# Substitutions at a nanobody interface with GroES

The nanobody covered a patch of the co-chaperonin GroES comprising a lysine-rich N-terminal segment, neighboring loops, and strands that mix hydrophobic and charged side chains. All structures and effects here were computed, and none was confirmed by experiment.

Target sequence: MSREKKLKITPLGSRVLVEPETAKEEDGKMTDSGIYIPQSGDKEKPERGMVIAVGLGEYDDGELVPMRVKPGDKVMFSRYGYDEVKIDGKEYFIIKEENILAVIK

Starting nanobody: EVQLVESGGGLVQPGGSLRLSCAASGFTFSDYFMSWVRQAPGKGLEWIGRIAPGSWTDYNPSLKSLVTISRDNSKNTLYLQMNSLRAEDTATYYCAKDDPGVVSNDPLDAIDYWGQGTTVTVSS

This is the structural model for those sequences.
Amino acid sequence: MSREKKLKITPLGSRVLVEPETAKEEDGKMTDSGIYIPQSGDKEKPERGMVIAVGLGEYDDGELVPMRVKPGDKVMFSRYGYDEVKIDGKEYFIIKEENILAVIK
Amino acid sequence: EVQLVESGGGLVQPGGSLRLSCAASGFTFSDYFMSWVRQAPGKGLEWIGRIAPGSWTDYNPSLKSLVTISRDNSKNTLYLQMNSLRAEDTATYYCAKDDPGVVSNDPLDAIDYWGQGTTVTVSS
């Protein structure tokens, strides 16, 4: 019962806090006649999520290289190189910017 | 200082529609998630939904069919469109600013600043 219910997370360096998109795991379509039209069988789909917070960036020769993503961006990322944070049973990811594949507009 | 000022509340007939506005100042509006929250008389707070800086929305499932949240970042204004209003939608409606980086299962926990609220009364 007395679980961590709320946490303020401030990513360091080029790290990004991502709330993973709730996937519609069964995203195939059903026709009006009840025929199931499955989605692609691709098992290595990139993860999707929403940026909650970003770090300040990384320094290169004393110069700050600013982040290319910002809070509110919808992003795609791979499962490599992330750390998982669970708050009250819900997963969040901390990911270096270099492991974010794309911003979805 | 952060200020959020709601407007557009009032009396509306059942089945009617109403659009609320929230004028924001004291922060860079376009950088933040914004939320709408309501409180019916004698009831607790009910989170309606939020909108991302890029206009991506996330709604309370029980209200999703009744509401549309939008924003105009050039005018620092948040909007709530409500349709097919019923007496049970009578409440004070609050504009709210989310605190970046707060993670919680309760979306109300992410809110750091609240407006004063605007009252909507749905009555025949």

Numbering is sequential along each chain, not an antibody scheme. The nanobody's CDR3 paired backbone to backbone with target Leu7 and Ile9, while CDR1 and CDR2 lay over target Met50 and Gly72. Each variant was built on the parent sequence, meaning the best design up to that point.

## 1. P53V+S104N

P53V+S104N scored far below the parent sequence. In the nanobody, Pro53 had rested against target Gly72, and Ser104 had hydrogen-bonded to the backbone of target Lys5. The variant could not be placed reliably, so neither substitution could be singled out.

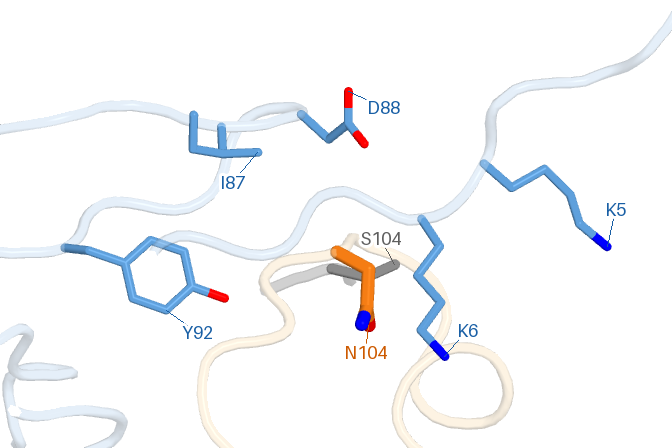
S104N beside target Lys5, Lys6 and Tyr92, with the old side chain gray, the new one orange and target residues blue. Throughout, dashed lines are the polar contacts of just the one model drawn; the description keeps to bonds found in a majority of the models.

## 2. F33L+G101E

F33L+G101E was predicted to be strongly deleterious. CDR1's Phe33 had covered target Met50 and Gly72, while CDR3's Gly101 had paired with target Ile9. No dependable pose emerged, but leucine offers less packing surface, and glutamate may have crowded the paired backbones.

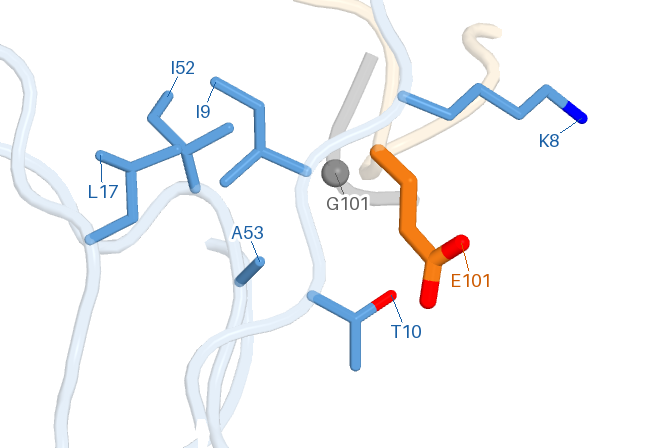
G101E near target Ile9, Leu17 and Ile52.

## 3. R50K+V103F+S104D

R50K+V103F+S104D underperformed badly in silico. CDR2's Arg50 had formed a salt bridge with target Glu19, and CDR3's Val103 had nestled among target Leu7, Ile9, Ile87 and Tyr92. Phenylalanine may have been too bulky there, though the uncertain pose left all three substitutions suspect.

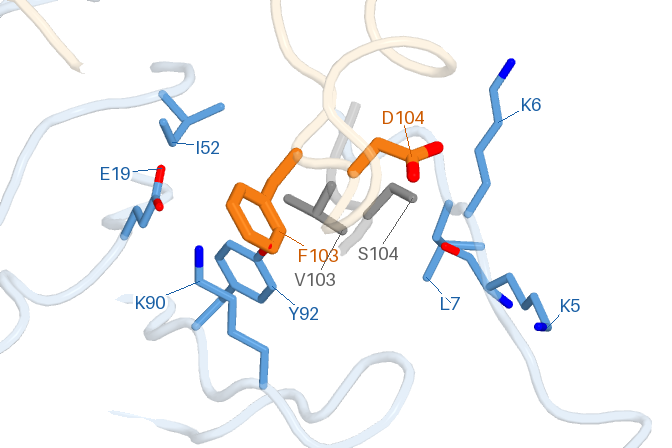
V103F+S104D laid onto the parent's pose, near target Lys5, Leu7 and Tyr92.

## 4. A52V+S104F+D109S

A52V+S104F+D109S was computed to be highly unfavorable. Nanobody Ala52 had only grazed target Gly72, whereas Ser104 and Asp109 in CDR3 had both leaned on target Lys6. Disturbed packing around that lysine was plausible, but no trustworthy structure showed it.

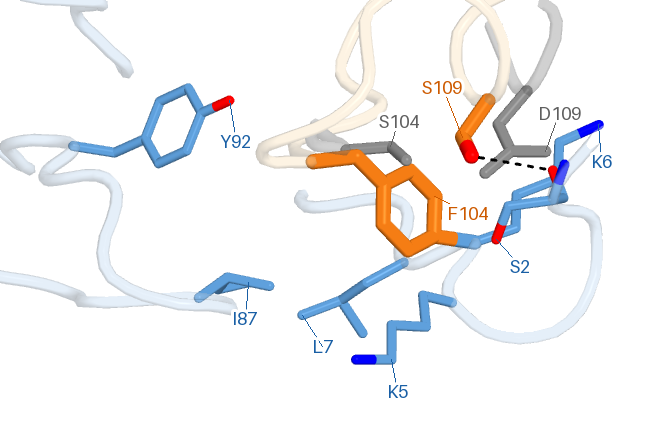
S104F+D109S around target Lys5, Lys6 and Tyr92.

## 5. R50G

R50G scored below the parent sequence. Glycine gave up the salt bridge to target Glu19, and CDR3 lost hydrogen bonds to target Lys5 and Lys8 while gaining one to Ile52. The charge pair probably helped position the wider interface.

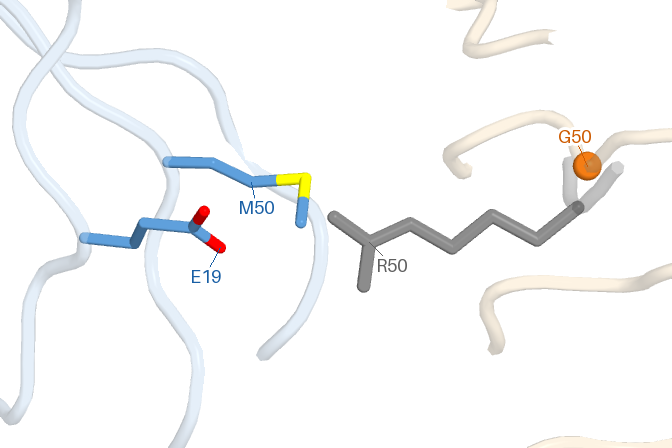
R50G opposite target Glu19 and Met50.

## 6. F33R+G101A

F33R+G101A was predicted to destabilize the complex severely, and its placement was unresolved. Arginine brought charge to a position that had packed against target Met50. Even alanine's methyl group might also have hindered backbone pairing with target Ile9.

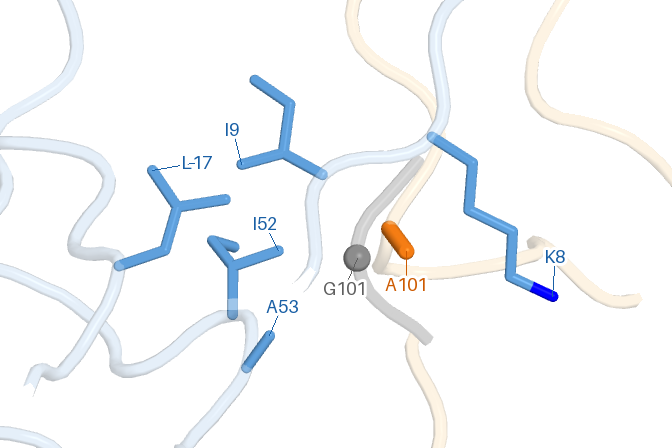
G101A beside target Ile9, Ile52 and Ala53.

## 7. S104W

S104W was predicted to be neutral and was not kept. Tryptophan traded serine's contacts with target Lys5 and Lys6 for packing against Lys90, while its backbone still bonded to target Tyr92. The new packing may have offset the losses.

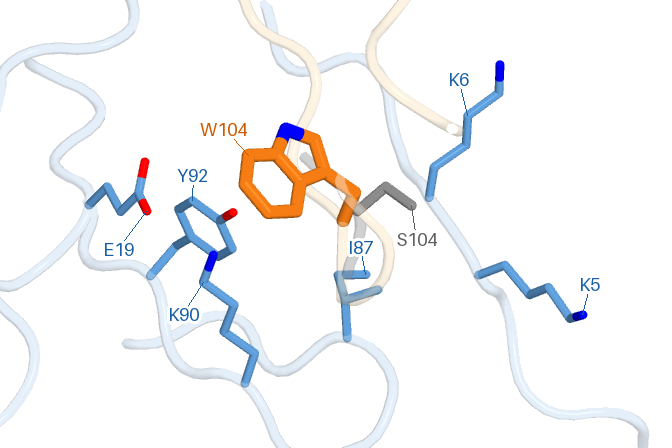
S104W among target Lys5, Lys6, Lys90 and Tyr92.

## 8. V103A

V103A outperformed the parent sequence in silico and replaced it. Alanine kept the backbone bond to target Leu7 and the contact with Tyr92, but shed valine's other hydrophobic packing. Nanobody Asn105 newly reached target Lys90. Lost packing does not explain a gain, though a smaller side chain may have let CDR3 settle more comfortably.

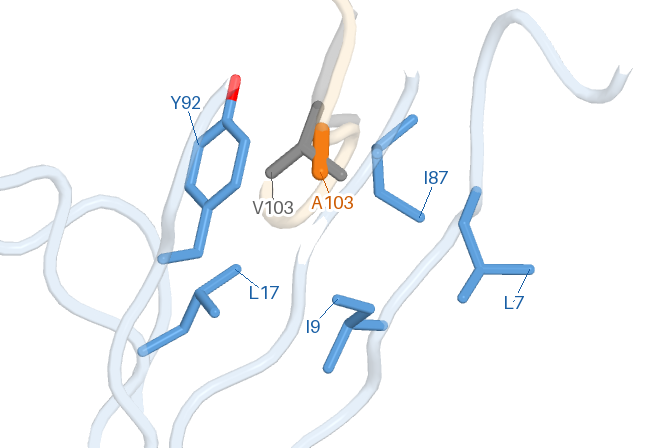
V103A facing target Leu7, Ile9, Ile87 and Tyr92.

## 9. D98E

D98E scored level with the new parent sequence and was set aside. Neither acid at this CDR3 position held a steady contact with GroES, and the shifts elsewhere had no evident net effect.

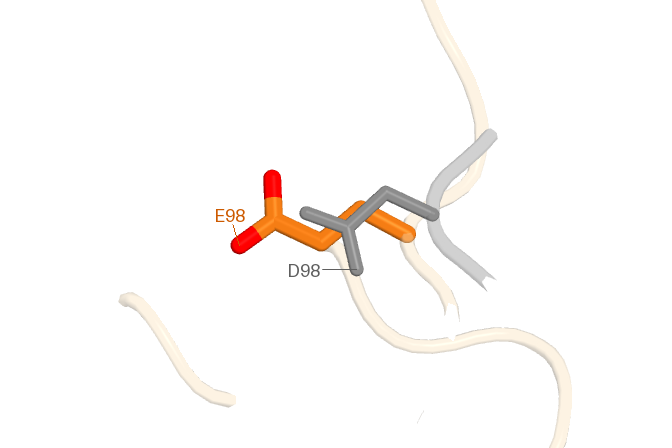
D98E, with no target residue close enough to draw.

## 10. P53A

P53A was computed to be unfavorable. Proline had packed against target Pro71, whereas alanine merely brushed Gly72, and nanobody Ser104 lost its hold on target Lys5 and Lys6. The proline ring likely provided both packing surface and rigidity in CDR2.

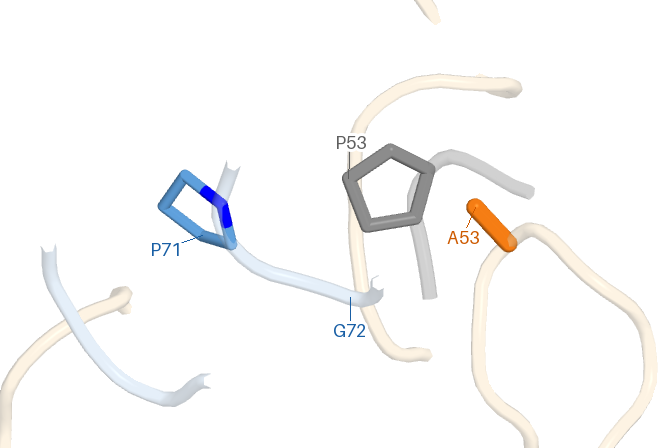
P53A next to target Pro71 and Gly72.

## 11. S55T+V102I+A110G

S55T+V102I+A110G made no appreciable difference in silico and was not retained. In CDR3, Ile102 kept valine's contact with target Lys6 and extended to Lys8, but nanobody Asp99 stopped packing there. Nanobody positions 55 and 110 had no lasting target contact before or after.

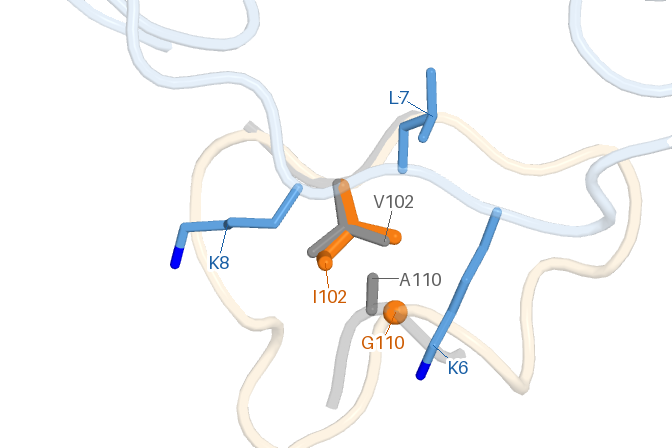
V102I+A110G with target Lys6, Leu7 and Lys8.

## 12. S55T+D98E+V102I

S55T+D98E+V102I was predicted to be beneficial and became the parent sequence. Nanobody Ile102 again spanned target Lys6 and Lys8, whose aliphatic stems suit a hydrophobic partner, and this time Asp99 retained its packing. Nanobody Trp56 reached target Lys105, and the backbone of nanobody Asp109 regained its bond to target Lys6.

The new Thr55 and Glu98 made no steady contacts. Each substitution had appeared in a neutral variant, so the gain seemed to depend on the combination or on omitting A110G.

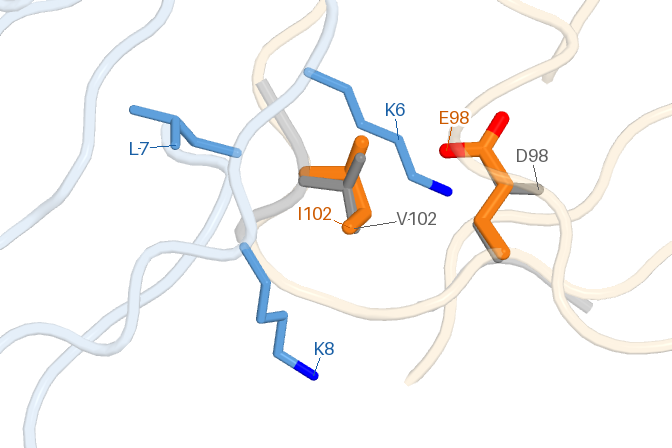
V102I+D98E with target Lys6, Leu7 and Lys8.

## 13. S104E

S104E alone scored far below the parent sequence. Serine had engaged target Lys5, Lys6 and Tyr92, and glutamate yielded no reliable pose. Since tryptophan had been tolerated earlier, charge was a likelier cause than size, perhaps through repulsion from target Asp88.

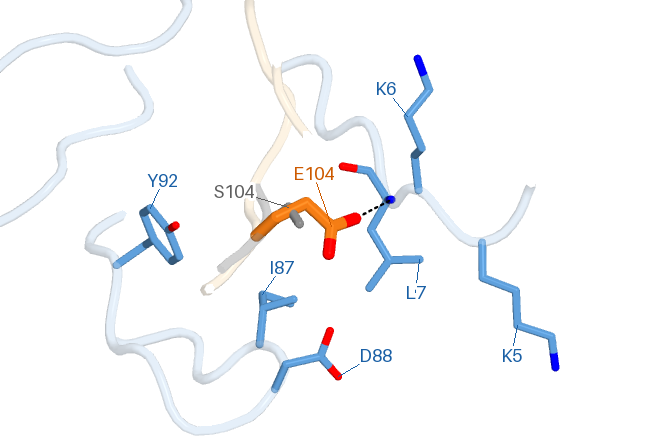
S104E near target Lys5, Lys6, Asp88 and Tyr92.

## 14. R50N+P53V+W56T

R50N+P53V+W56T was predicted to destabilize the complex greatly. Within CDR2, Asn50 lacked the bridge to target Glu19, and Val53 only skimmed target Lys70 and Pro71. Nanobody Thr56 hydrogen-bonded to the backbone of target Gly72 but forfeited tryptophan's broad packing over Met50, Lys74 and Lys105. These losses probably added up.

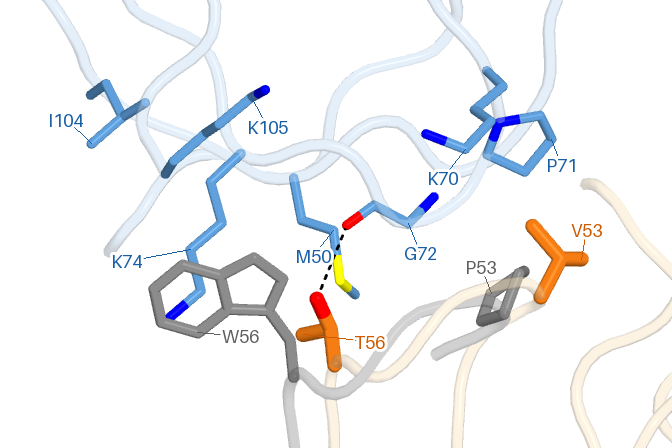
W56T+P53V against target Met50, Pro71, Gly72 and Lys74.

## 15. D99Y+A103D

D99Y+A103D underperformed by a wide margin in silico, with no credible placement. Tyrosine removed the charge that had paired with target Lys8, and aspartate put one where alanine had met target Tyr92 in hydrophobic surroundings. Either could have been costly.

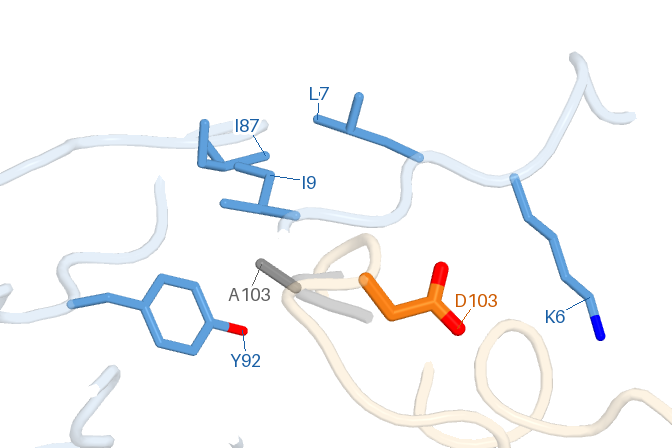
A103D among target Leu7, Ile9, Ile87 and Tyr92.

## 16. P100T+P107R

P100T+P107R was predicted to stabilize the complex, and both CDR3 substitutions were carried forward. Thr100 lost proline's backbone bond to target Lys8. Nanobody Arg107, replacing a proline with no steady contact, formed a salt bridge with target Glu19 despite lying near the positive Lys90. That bridge was a plausible source of the gain, although neither substitution was tested alone.

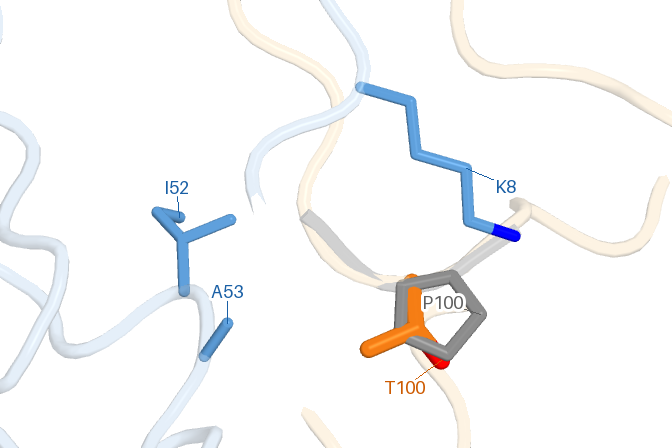
P100T beside target Lys8, Ile52 and Ala53.

## 17. F33Y+R50K+D99M

F33Y+R50K+D99M was computed to be very unfavorable. Nanobody Tyr33 exchanged packing on target Met50 for Ile52 and bonded to the backbone of target Val51. Nanobody Lys50 still bridged to target Glu19, but Met99 in CDR3 lost the bridge to target Lys8. That missing charge pair was one likely contributor.

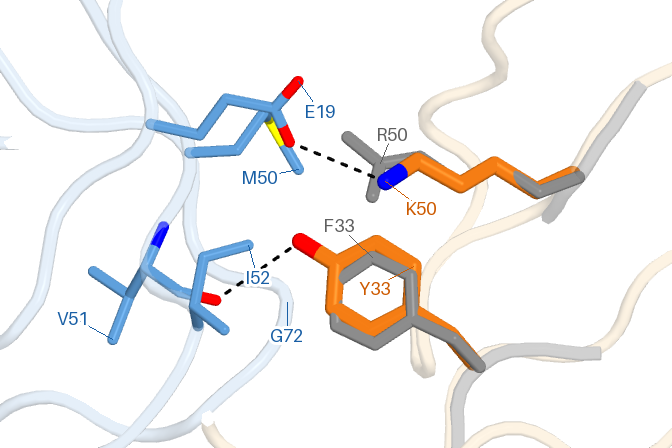
F33Y+R50K with target Glu19, Met50, Val51 and Ile52.

## 18. A103V+R107Y

A103V+R107Y scored far below the parent sequence. Valine restored packing against target Leu7, Ile9 and Ile87, while tyrosine replaced the bridge to target Glu19 with a hydrogen bond to Lys90. Nanobody Trp56 also lost contact with target Ile104 and Lys105. Fuller hydrophobic packing again accompanied a poorer prediction, though the lost charge could also have been responsible.

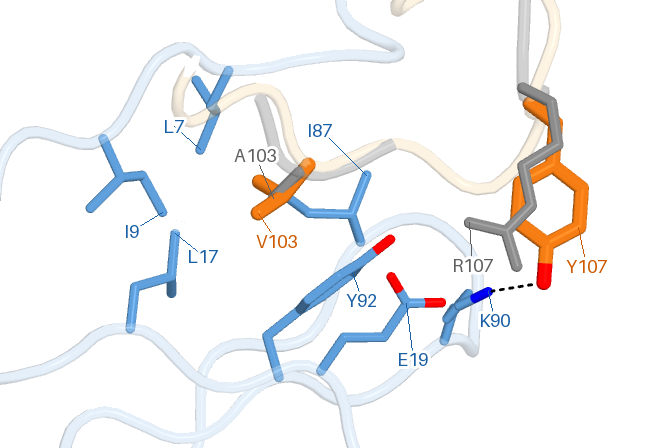
A103V+R107Y near target Leu7, Glu19, Lys90 and Tyr92.

## What the predictions favored

Variant 16 was the best design and scored far above the start, carrying S55T+D98E+P100T+V102I+V103A+P107R.

Final sequence: EVQLVESGGGLVQPGGSLRLSCAASGFTFSDYFMSWVRQAPGKGLEWIGRIAPGTWTDYNPSLKSLVTISRDNSKNTLYLQMNSLRAEDTATYYCAKEDTGIASNDRLDAIDYWGQGTTVTVSS

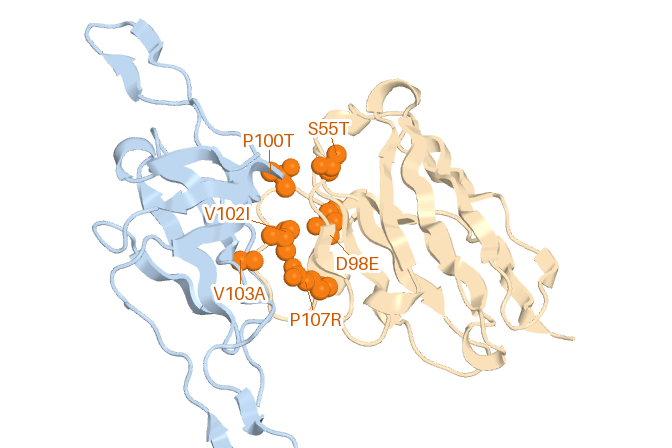
The final complex, with GroES pale blue, the nanobody pale orange and side chains that differ from the start as orange spheres.

The predictions favored a CDR3 whose backbone paired with target Leu7 and Ile9 through small residues, Gly101 and Ala103. Alongside them, the binder's acidic Asp99, hydrophobic Ile102, Ser104 and Asp109 held the target's N-terminal lysines. Target Glu19 was best met by positive charge, from binder Arg50 and probably Arg107. The target surface around Met50, Pro71 and Gly72 suited the rings of binder Phe33, Pro53 and Trp56.

The clearest things to avoid in the binder were glutamate at 104 and stripping back Arg50 or Pro53. Less certainly, because the substitutions came in groups, the predictions also disfavored enlarging position 101, placing bulk or charge at 103, and replacing Phe33, Trp56, Asp99 or Arg107.